Engineer: The target is an outer membrane protein from Microbulbifer: MKSTSLLAAALALVLGAGQAFADYEKGSIILRMGAGLVDPDDDSNWLRLDGTQLPDTRLYVDDGESATITGTWLFADHWGLGLLAAFPFNHDLKVSGLPDPAGGTPLGRINLGDTDQLPPTLTVQWFPVCVESWVQPYVGLGINYTTFMDENISRTANDYFMMVLGAQAGAHLKLDDSWGLAGELGIDIALGRESRWLVNAAVWYLDLDTEARIRFPTNFGRTVIKTDIDFDPWVYSVGIGYRF

The starting binder is a nanobody: EVQLVESGGGLVQPGGSLRLSCAASRFTISTYILYWVRQAPGKGLEWVSEIIGIVDVIKYPDSVKGRFTISRDNAKNTLYLQMNSLRPEDTAVYYCAAQGVYVDSNGQFTRLDYRGQGTLVTVSS

Modelled complex:
């Protein structure tokens, strides 16, 4: 459902473009497709099992890759409204510091599971160079909304929960949606002085915080393990675009 | 042979107190999930208290919260249930139980479950 809305928006942008051959001036629309990387600068607090802190535990988030669709609508010369959209990014999740049932030192980093996420991001962009330049650097500032889906718990983590923590069935993982600030830096380079085709590279820094919750049934009802985690990712994209 | 042996049951008047003990032999209780269950005459098993030993998390159902206290002494390898403000509906056979994990030389987990024979608690005037 959400992915069909993004496709409809992208198609509307393409269909709405006129035959104007304007440079980066008021009314211009740029549509880009690329390869994206979400590189979290992750940090979490201690995991809490039904409110009891588990000392020296931490949740980790690995990089995710996907395809990006980005766009810019120049609502004025030198100023645009930017949208970052993408197919879902898959991130592996790991946890460290859980007690070892054999005793001794806590367990190291074990596979917890994975999640998909979508980080649609809307920015106001400033294009400082001349509107007719074939090289267009820009900076942006805006807001990010991130939603998580298809959260999974690994067999290794489920085995730990069942064997060590008393889980009677497989655990469920949920991460909360996030709203935050976003910064953007990018560059468009035309493939020739008169070309409407371009290459793009961009980077975003997103203020992305969430709460991870793991739930499983036990003899005394449901147990909930919680942790607050800062993704705060750098998002990179390189691709090809078209100026309408 | 692994054993859990309950003791401390008996007859007590309403409002009284008892302390149940559960001595474990041939395994160390410190990393096990330890719990008490009870079975009143003609009824099913009811969970009374739980301690997840490896993380030291304790749980009680509402029926006993505030009146019962689970504890353990790892040096004596013994689990306790302190029962205060006893009521006639607390009359039951009380069982000690443990769930644990055996980790073999290959690092593979095997679940181990043990249960004692039970001790009778009667709350009656």
């Amino acid at each position: 459902m959400k992915s069909t809305s993004l496709l409809a928006a992208a198609l509307a942008l393409v269909l709405g473009a006129g035959q104007a051959f304007a440079d980066y001036e008021k009314g211009s629309i740029i549509l880009r497709m690329g390869a994206g990387l979400v590189d979290p600068d992750d940090d979490s607090n201690w995991l809490r099992l039904d409110g009891t802190q588990l000392p020296d535990t931490r949740l980790y988030v690995d990089d995710g890759e996907s395809a990006t669709i980005t766009g810019t609508w120049l609502f004025a010369d030198h100023w645009g409204l930017g949208l970052l959209a993408a197919f879902p990014f898959n991130h592996d999740l790991k946890v460290s510091g859980l007690p070892d049932p054999a005793g001794g030192t806590p367990l190291g980093r074990i596979n917890l599971g994975d999640t998909d996420q979508l980080p649609p991001t809307l920015t106001v962009q400033w294009f400082p160079v001349c509107v007719e330049s074939w090289v267009q650097p820009y900076v942006g500032l805006g807001i990010n909304y991130t939603t998580f889906m298809d959260e999974n718990i690994s067999r290794t983590a489920n085995d730990y929960f069942m064997m060590v923590l008393g889980a009677q069935a497989g655990a469920h993982l949920k991460l909360d949606d996030s709203w935050g600030l976003a910064g953007e830096l990018g560059i468009d380079i035309a493939l020739g002085r008169e070309s409407r085709w371009l290459v793009n590279a961009a980077v975003w820094y997103l203020d992305l915080d969430t709460e991870a919750r793991i739930r499983f049934p036990t003899n005394f009802g449901r147990t909930v393990i919680k942790t607050d985690i800062d993704f705060d990712p750098w998002v990179y994209s390189v691709g090809i675009g078209y100026r309408f | 042979e692994v054993q859990l042996v309950e003791s401390g049951g008996g007859l007590v008047q309403p409002g009284g107190s008892l302390r149940l003990s559960c001595a474990a032999s041939r395994f160390t209780i410190s990393t096990y999930i330890l719990y008490w269950v009870r079975q009143a005459p003609g009824k099913g098993l009811e969970w009374v208290s739980e301690i997840i030993g490896i993380v030291d998390v304790i749980k009680y159902p509402d029926s006993v919260k505030g009146r019962f206290t689970i504890s353990r002494d790892n040096a004596k390898n013994t689990l306790y249930l302190q029962m205060n403000s006893l009521r006639p509906e607390d009359t039951a056979v009380y069982y000690c139980a443990a769930q644990g994990v055996y980790v073999d030389s290959n690092g593979q987990f095997t679940r181990l479950d043990y249960r004692g024979q039970g001790t009778l608690v009667t709350v009656s005037s």

Where do they meet?

Analyst: Every structure and outcome here is a computational prediction, not an assay result. Numbering is sequential along each chain, not by antibody convention. The site is largely hydrophobic: target loops around L49, P101 and F220, plus a helical stretch from M162 to L165. All three binder CDRs and some framework residues reach it, and binder K59 forms a salt bridge with target D50.

Engineer: What does V101->Y in CDR3 do?

Analyst: It ranks about level with the start, which remains the incumbent. Tyrosine keeps target P101 but trades target M163 for packing and a backbone hydrogen bond at A102. Other contacts shift too, with no net benefit.

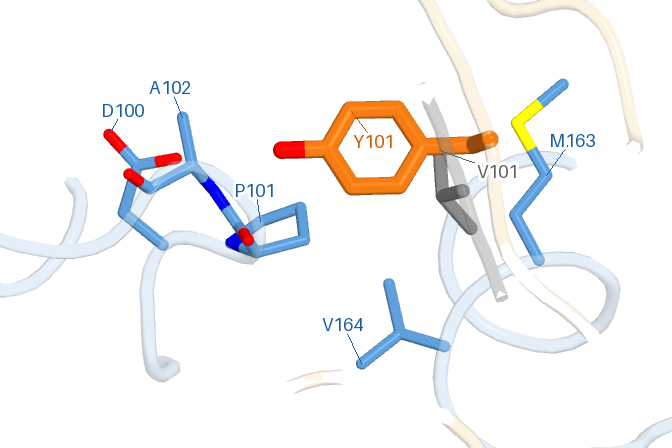
V101->Y near target P101, A102 and M163, with the old side chain gray, the new one orange and target residues blue. Dashes in these pictures mark polar contacts in a single prediction; the description keeps to bonds found in a majority of the models.

Engineer: And E50->F in CDR2 with R111->L in CDR3?

Analyst: That mutant is predicted to bind worse. Binder E50 lay against target F220, while binder R111 touched target M163 and hydrogen-bonded to the M162 backbone. Leucine's side chain cannot make that bond, but no reliable pose emerges, and neither mutation can be singled out.

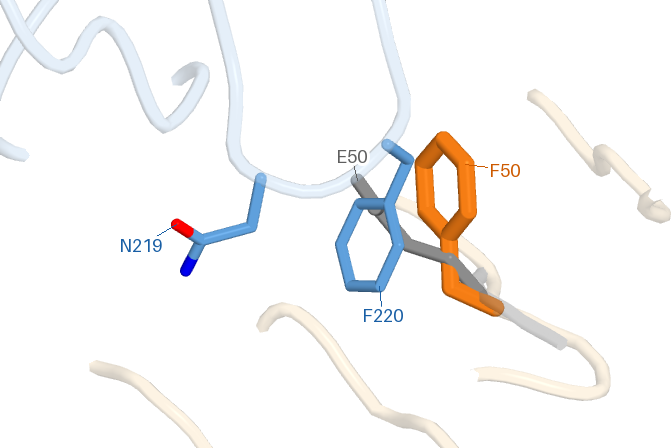
E50->F beside target N219 and F220.

Engineer: What about I54->V in CDR2?

Analyst: It scores below the incumbent. Isoleucine rests against target P99, P101 and V164. Valine is a carbon shorter and may fill that nonpolar patch less well, though the mutant's placement is uncertain.

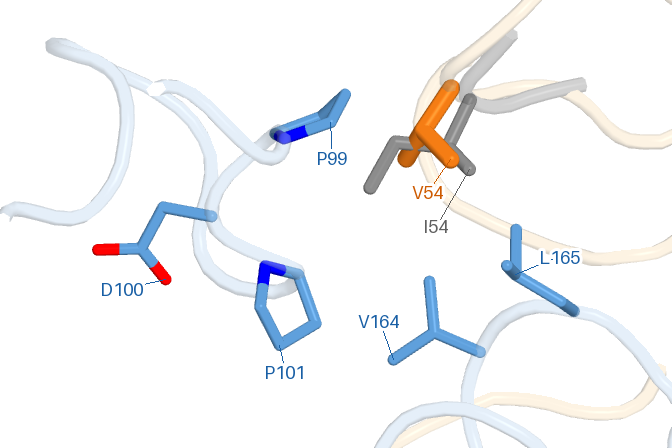
I54->V with target P99, P101 and V164.

Engineer: How does K59->L in CDR2 fare with V103->M in CDR3?

Analyst: Predicted binding is weaker. The lysine paired with target D50 and hydrogen-bonded to target T223; the valine touched target A102. Losing those polar links is a plausible cause, but the mutations come together and give no dependable pose.

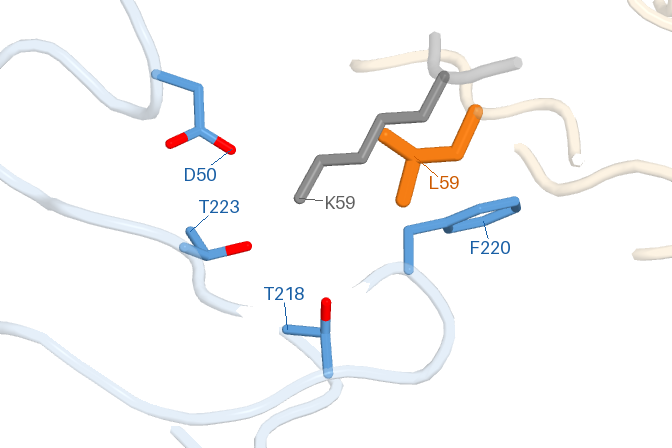
K59->L with target D50, F220 and T223.

Engineer: What happens with E50->M?

Analyst: It ranks better and becomes the incumbent. Methionine meets target F220 as glutamate did, and a flexible, uncharged chain probably suits that aromatic ring better than a carboxylate. Binder I33 and Y35 now reach the ring too, while binder K59 and P61 leave it.

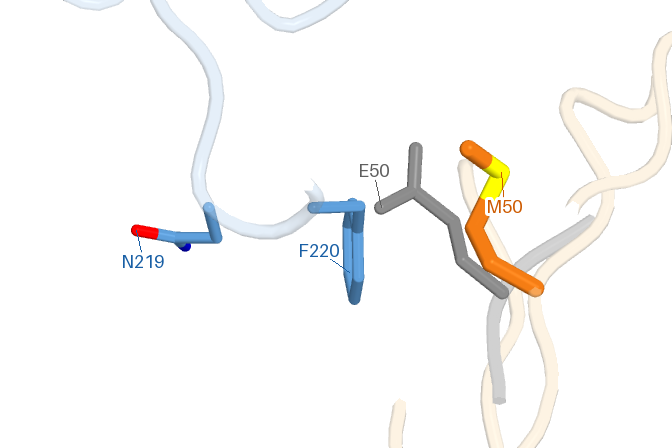
E50->M beside target N219 and F220.

Engineer: And V57->L in CDR2?

Analyst: Predicted binding is essentially unchanged, so valine stays. Leucine keeps target L49 but loses target T52, while binder V55 gains hydrophobic contacts that may compensate.

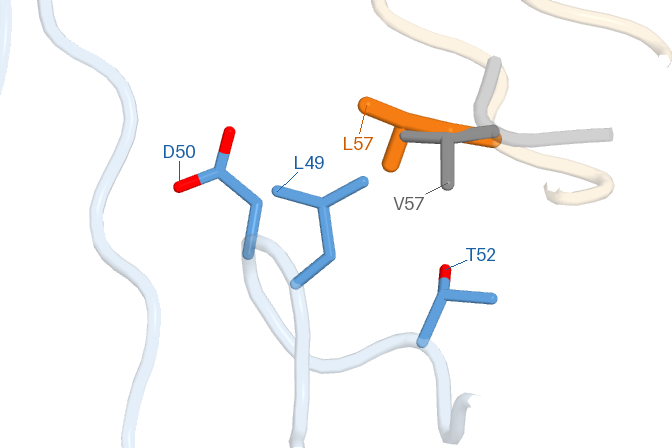
V57->L with target L49, D50 and T52.

Engineer: What of K59->H with V103->I?

Analyst: The pair underperforms in silico. Histidine hydrogen-bonds to target D50, but the salt bridge goes, as do the bonds to target T223 and the R222 backbone. Binder position 103 loses only a glancing contact with target M163, so I suspect the missing reach and charge of lysine.

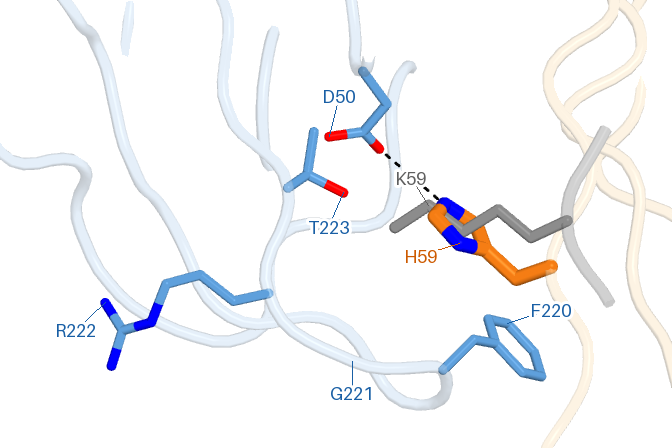
K59->H with target D50, R222 and T223.

Engineer: How about I33->H in CDR1?

Analyst: It ranks far worse. Isoleucine spans target L165 and F220, and a polar ring probably fits poorly between those hydrophobic side chains. The mutant cannot be placed with confidence.

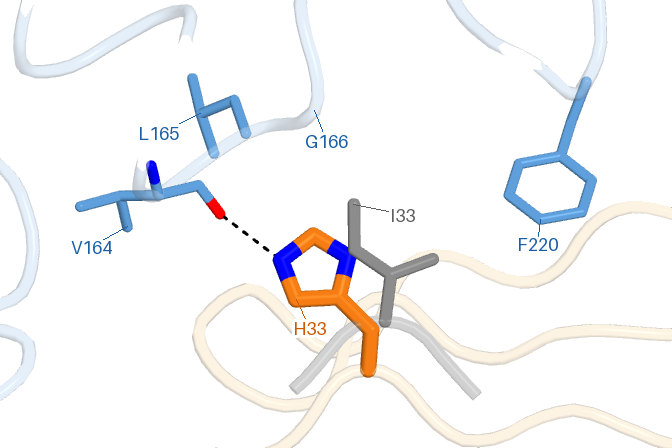
I33->H with target L165 and F220.

Engineer: And I33->A together with I52->V in CDR2?

Analyst: Predicted binding is far weaker, with no trustworthy pose. Alanine is probably too short to span target L165 and F220. Binder I52 only grazed target L49, V164 and L165, but its share of the loss cannot be separated.

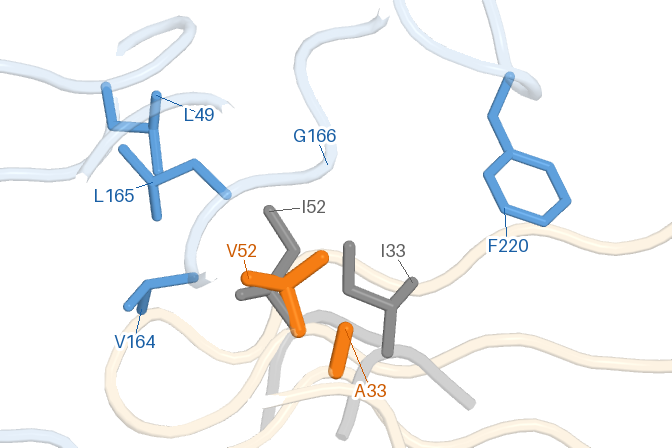
I33->A and I52->V with target L49, V164, L165 and F220.

Engineer: What do T31->S and Y35->A do in CDR1?

Analyst: They score about the same as the incumbent and are not kept. Serine brushes target P101 as threonine did, and alanine still contacts target F220, suggesting that the tyrosine ring is dispensable here.

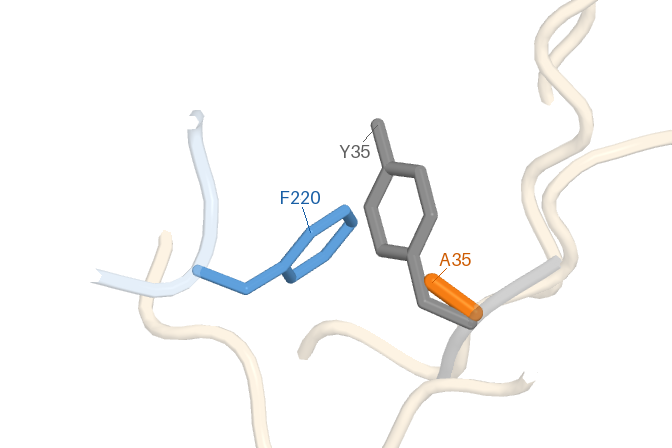
Y35->A beside target F220.

Engineer: And T31->L with K59->Y?

Analyst: This mutant ranks worse. Leucine only skims target P101 and G103. Tyrosine hydrogen-bonds to target D50 and touches target F220, but gives up the salt bridge and the bonds to target R222 and T223. Binder I33 also loses target F220. Any of these losses could contribute.

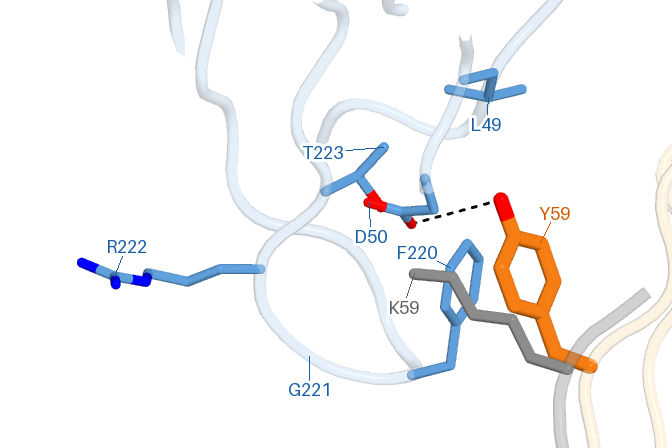
K59->Y with target D50, F220, R222 and T223.

Engineer: What about I33->V?

Analyst: It is predicted to bind worse. Valine keeps target L165 but no longer reaches target F220, and binder K59 loses its bond to the target R222 backbone. Hydrophobicity alone seems insufficient without isoleucine's length.

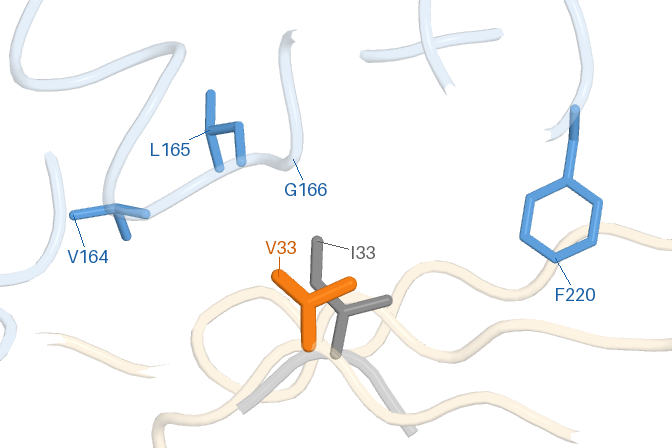
I33->V with target L165 and F220.

Engineer: How do G53->S in CDR2 and L112->K in CDR3 fare?

Analyst: They outperform the incumbent in silico, and both are carried forward alongside M50. Neither position has a stable target contact before or after. Elsewhere, binder F109 gains target P101 and binder Q99 loses a hydrogen bond to target N219. The contacts do not clearly explain the gain.

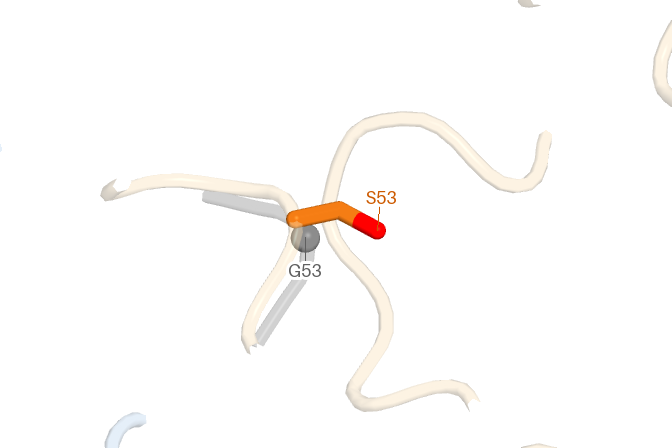
G53->S, with no target residue close enough to draw.

Engineer: And I33->W?

Analyst: It scores far below the new incumbent. Tryptophan touches target L165 and G166 but loses F220, and binder K59 loses its bond to target R222. The large ring probably cannot sit where isoleucine does.

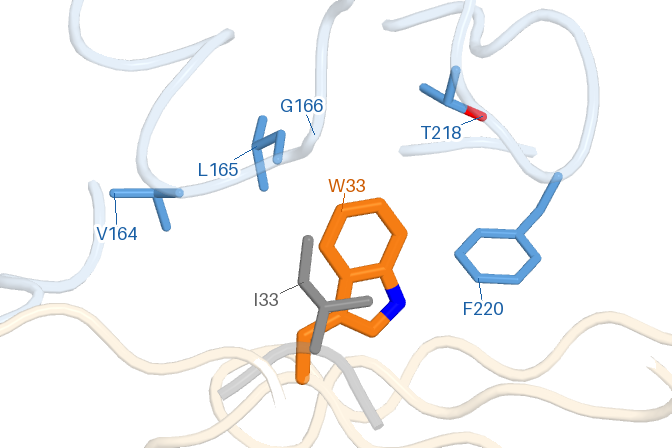
I33->W with target L165, G166 and F220.

Engineer: What happens with T31->P and Y35->T?

Analyst: The mutant ranks worse. Proline sits more firmly against target P101, and the new threonine retains target F220, so the contacts leave this unexplained.

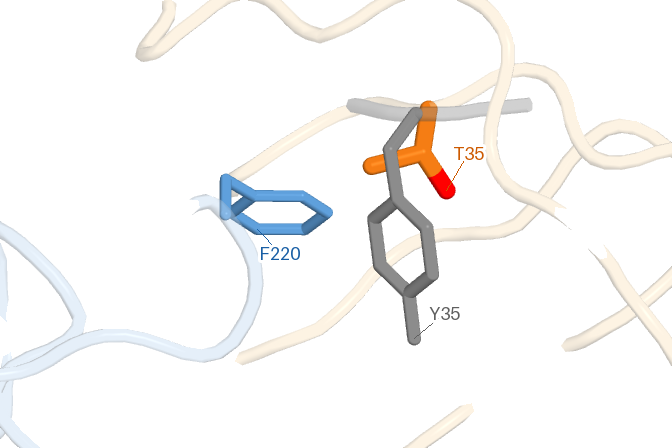
Y35->T beside target F220.

Engineer: And F109->W in CDR3?

Analyst: Predicted binding is stronger, and the mutation is kept. In the incumbent, phenylalanine lies against target P101; tryptophan covers target M163 as well. Its broader ring probably bridges the two nonpolar surfaces better.

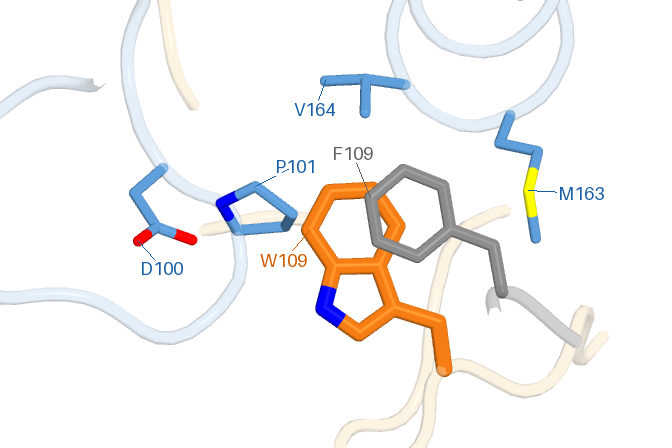
F109->W with target P101 and M163.

Engineer: Which design is best overall?

Analyst: The one carrying E50->M, G53->S, F109->W and L112->K, which ranks far better than the start and has a confidently predicted interface: EVQLVESGGGLVQPGGSLRLSCAASRFTISTYILYWVRQAPGKGLEWVSMIISIVDVIKYPDSVKGRFTISRDNAKNTLYLQMNSLRPEDTAVYYCAAQGVYVDSNGQWTRKDYRGQGTLVTVSS

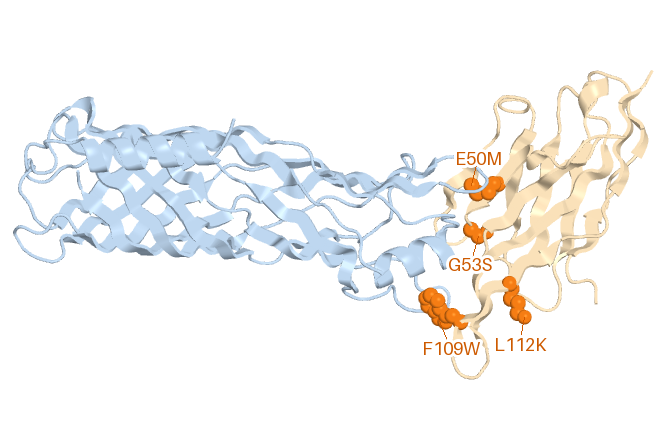
The final complex, with the target pale blue, the binder pale orange and side chains that differ from the start as orange spheres.

Engineer: So what does this target want from a binder?

Analyst: The predictions favor closely fitted hydrophobic side chains beside a charged anchor. Binder I33, Y35, W47 and M50 gather around target F220, with methionine preferred to glutamate at 50 and isoleucine at 33 also reaching target L165. Binder I54 covers target P99 and V164, binder V55 and V57 meet the target loop from L49 to L54, and a broad aromatic at binder 109 spans target P101 and M163. Binder K59 supplies the anchor, linking target D50, R222 and T223.

They disfavor smaller, polar or much bulkier residues at binder 33, and shortening binder 54 to valine. Every mutant replacing binder K59 also ranks worse, though each carries another mutation. The larger side chains tried at binder 57 and 101 bring no predicted gain, whereas binder S53 and K112 are favored as a pair despite having no steady hold on the target.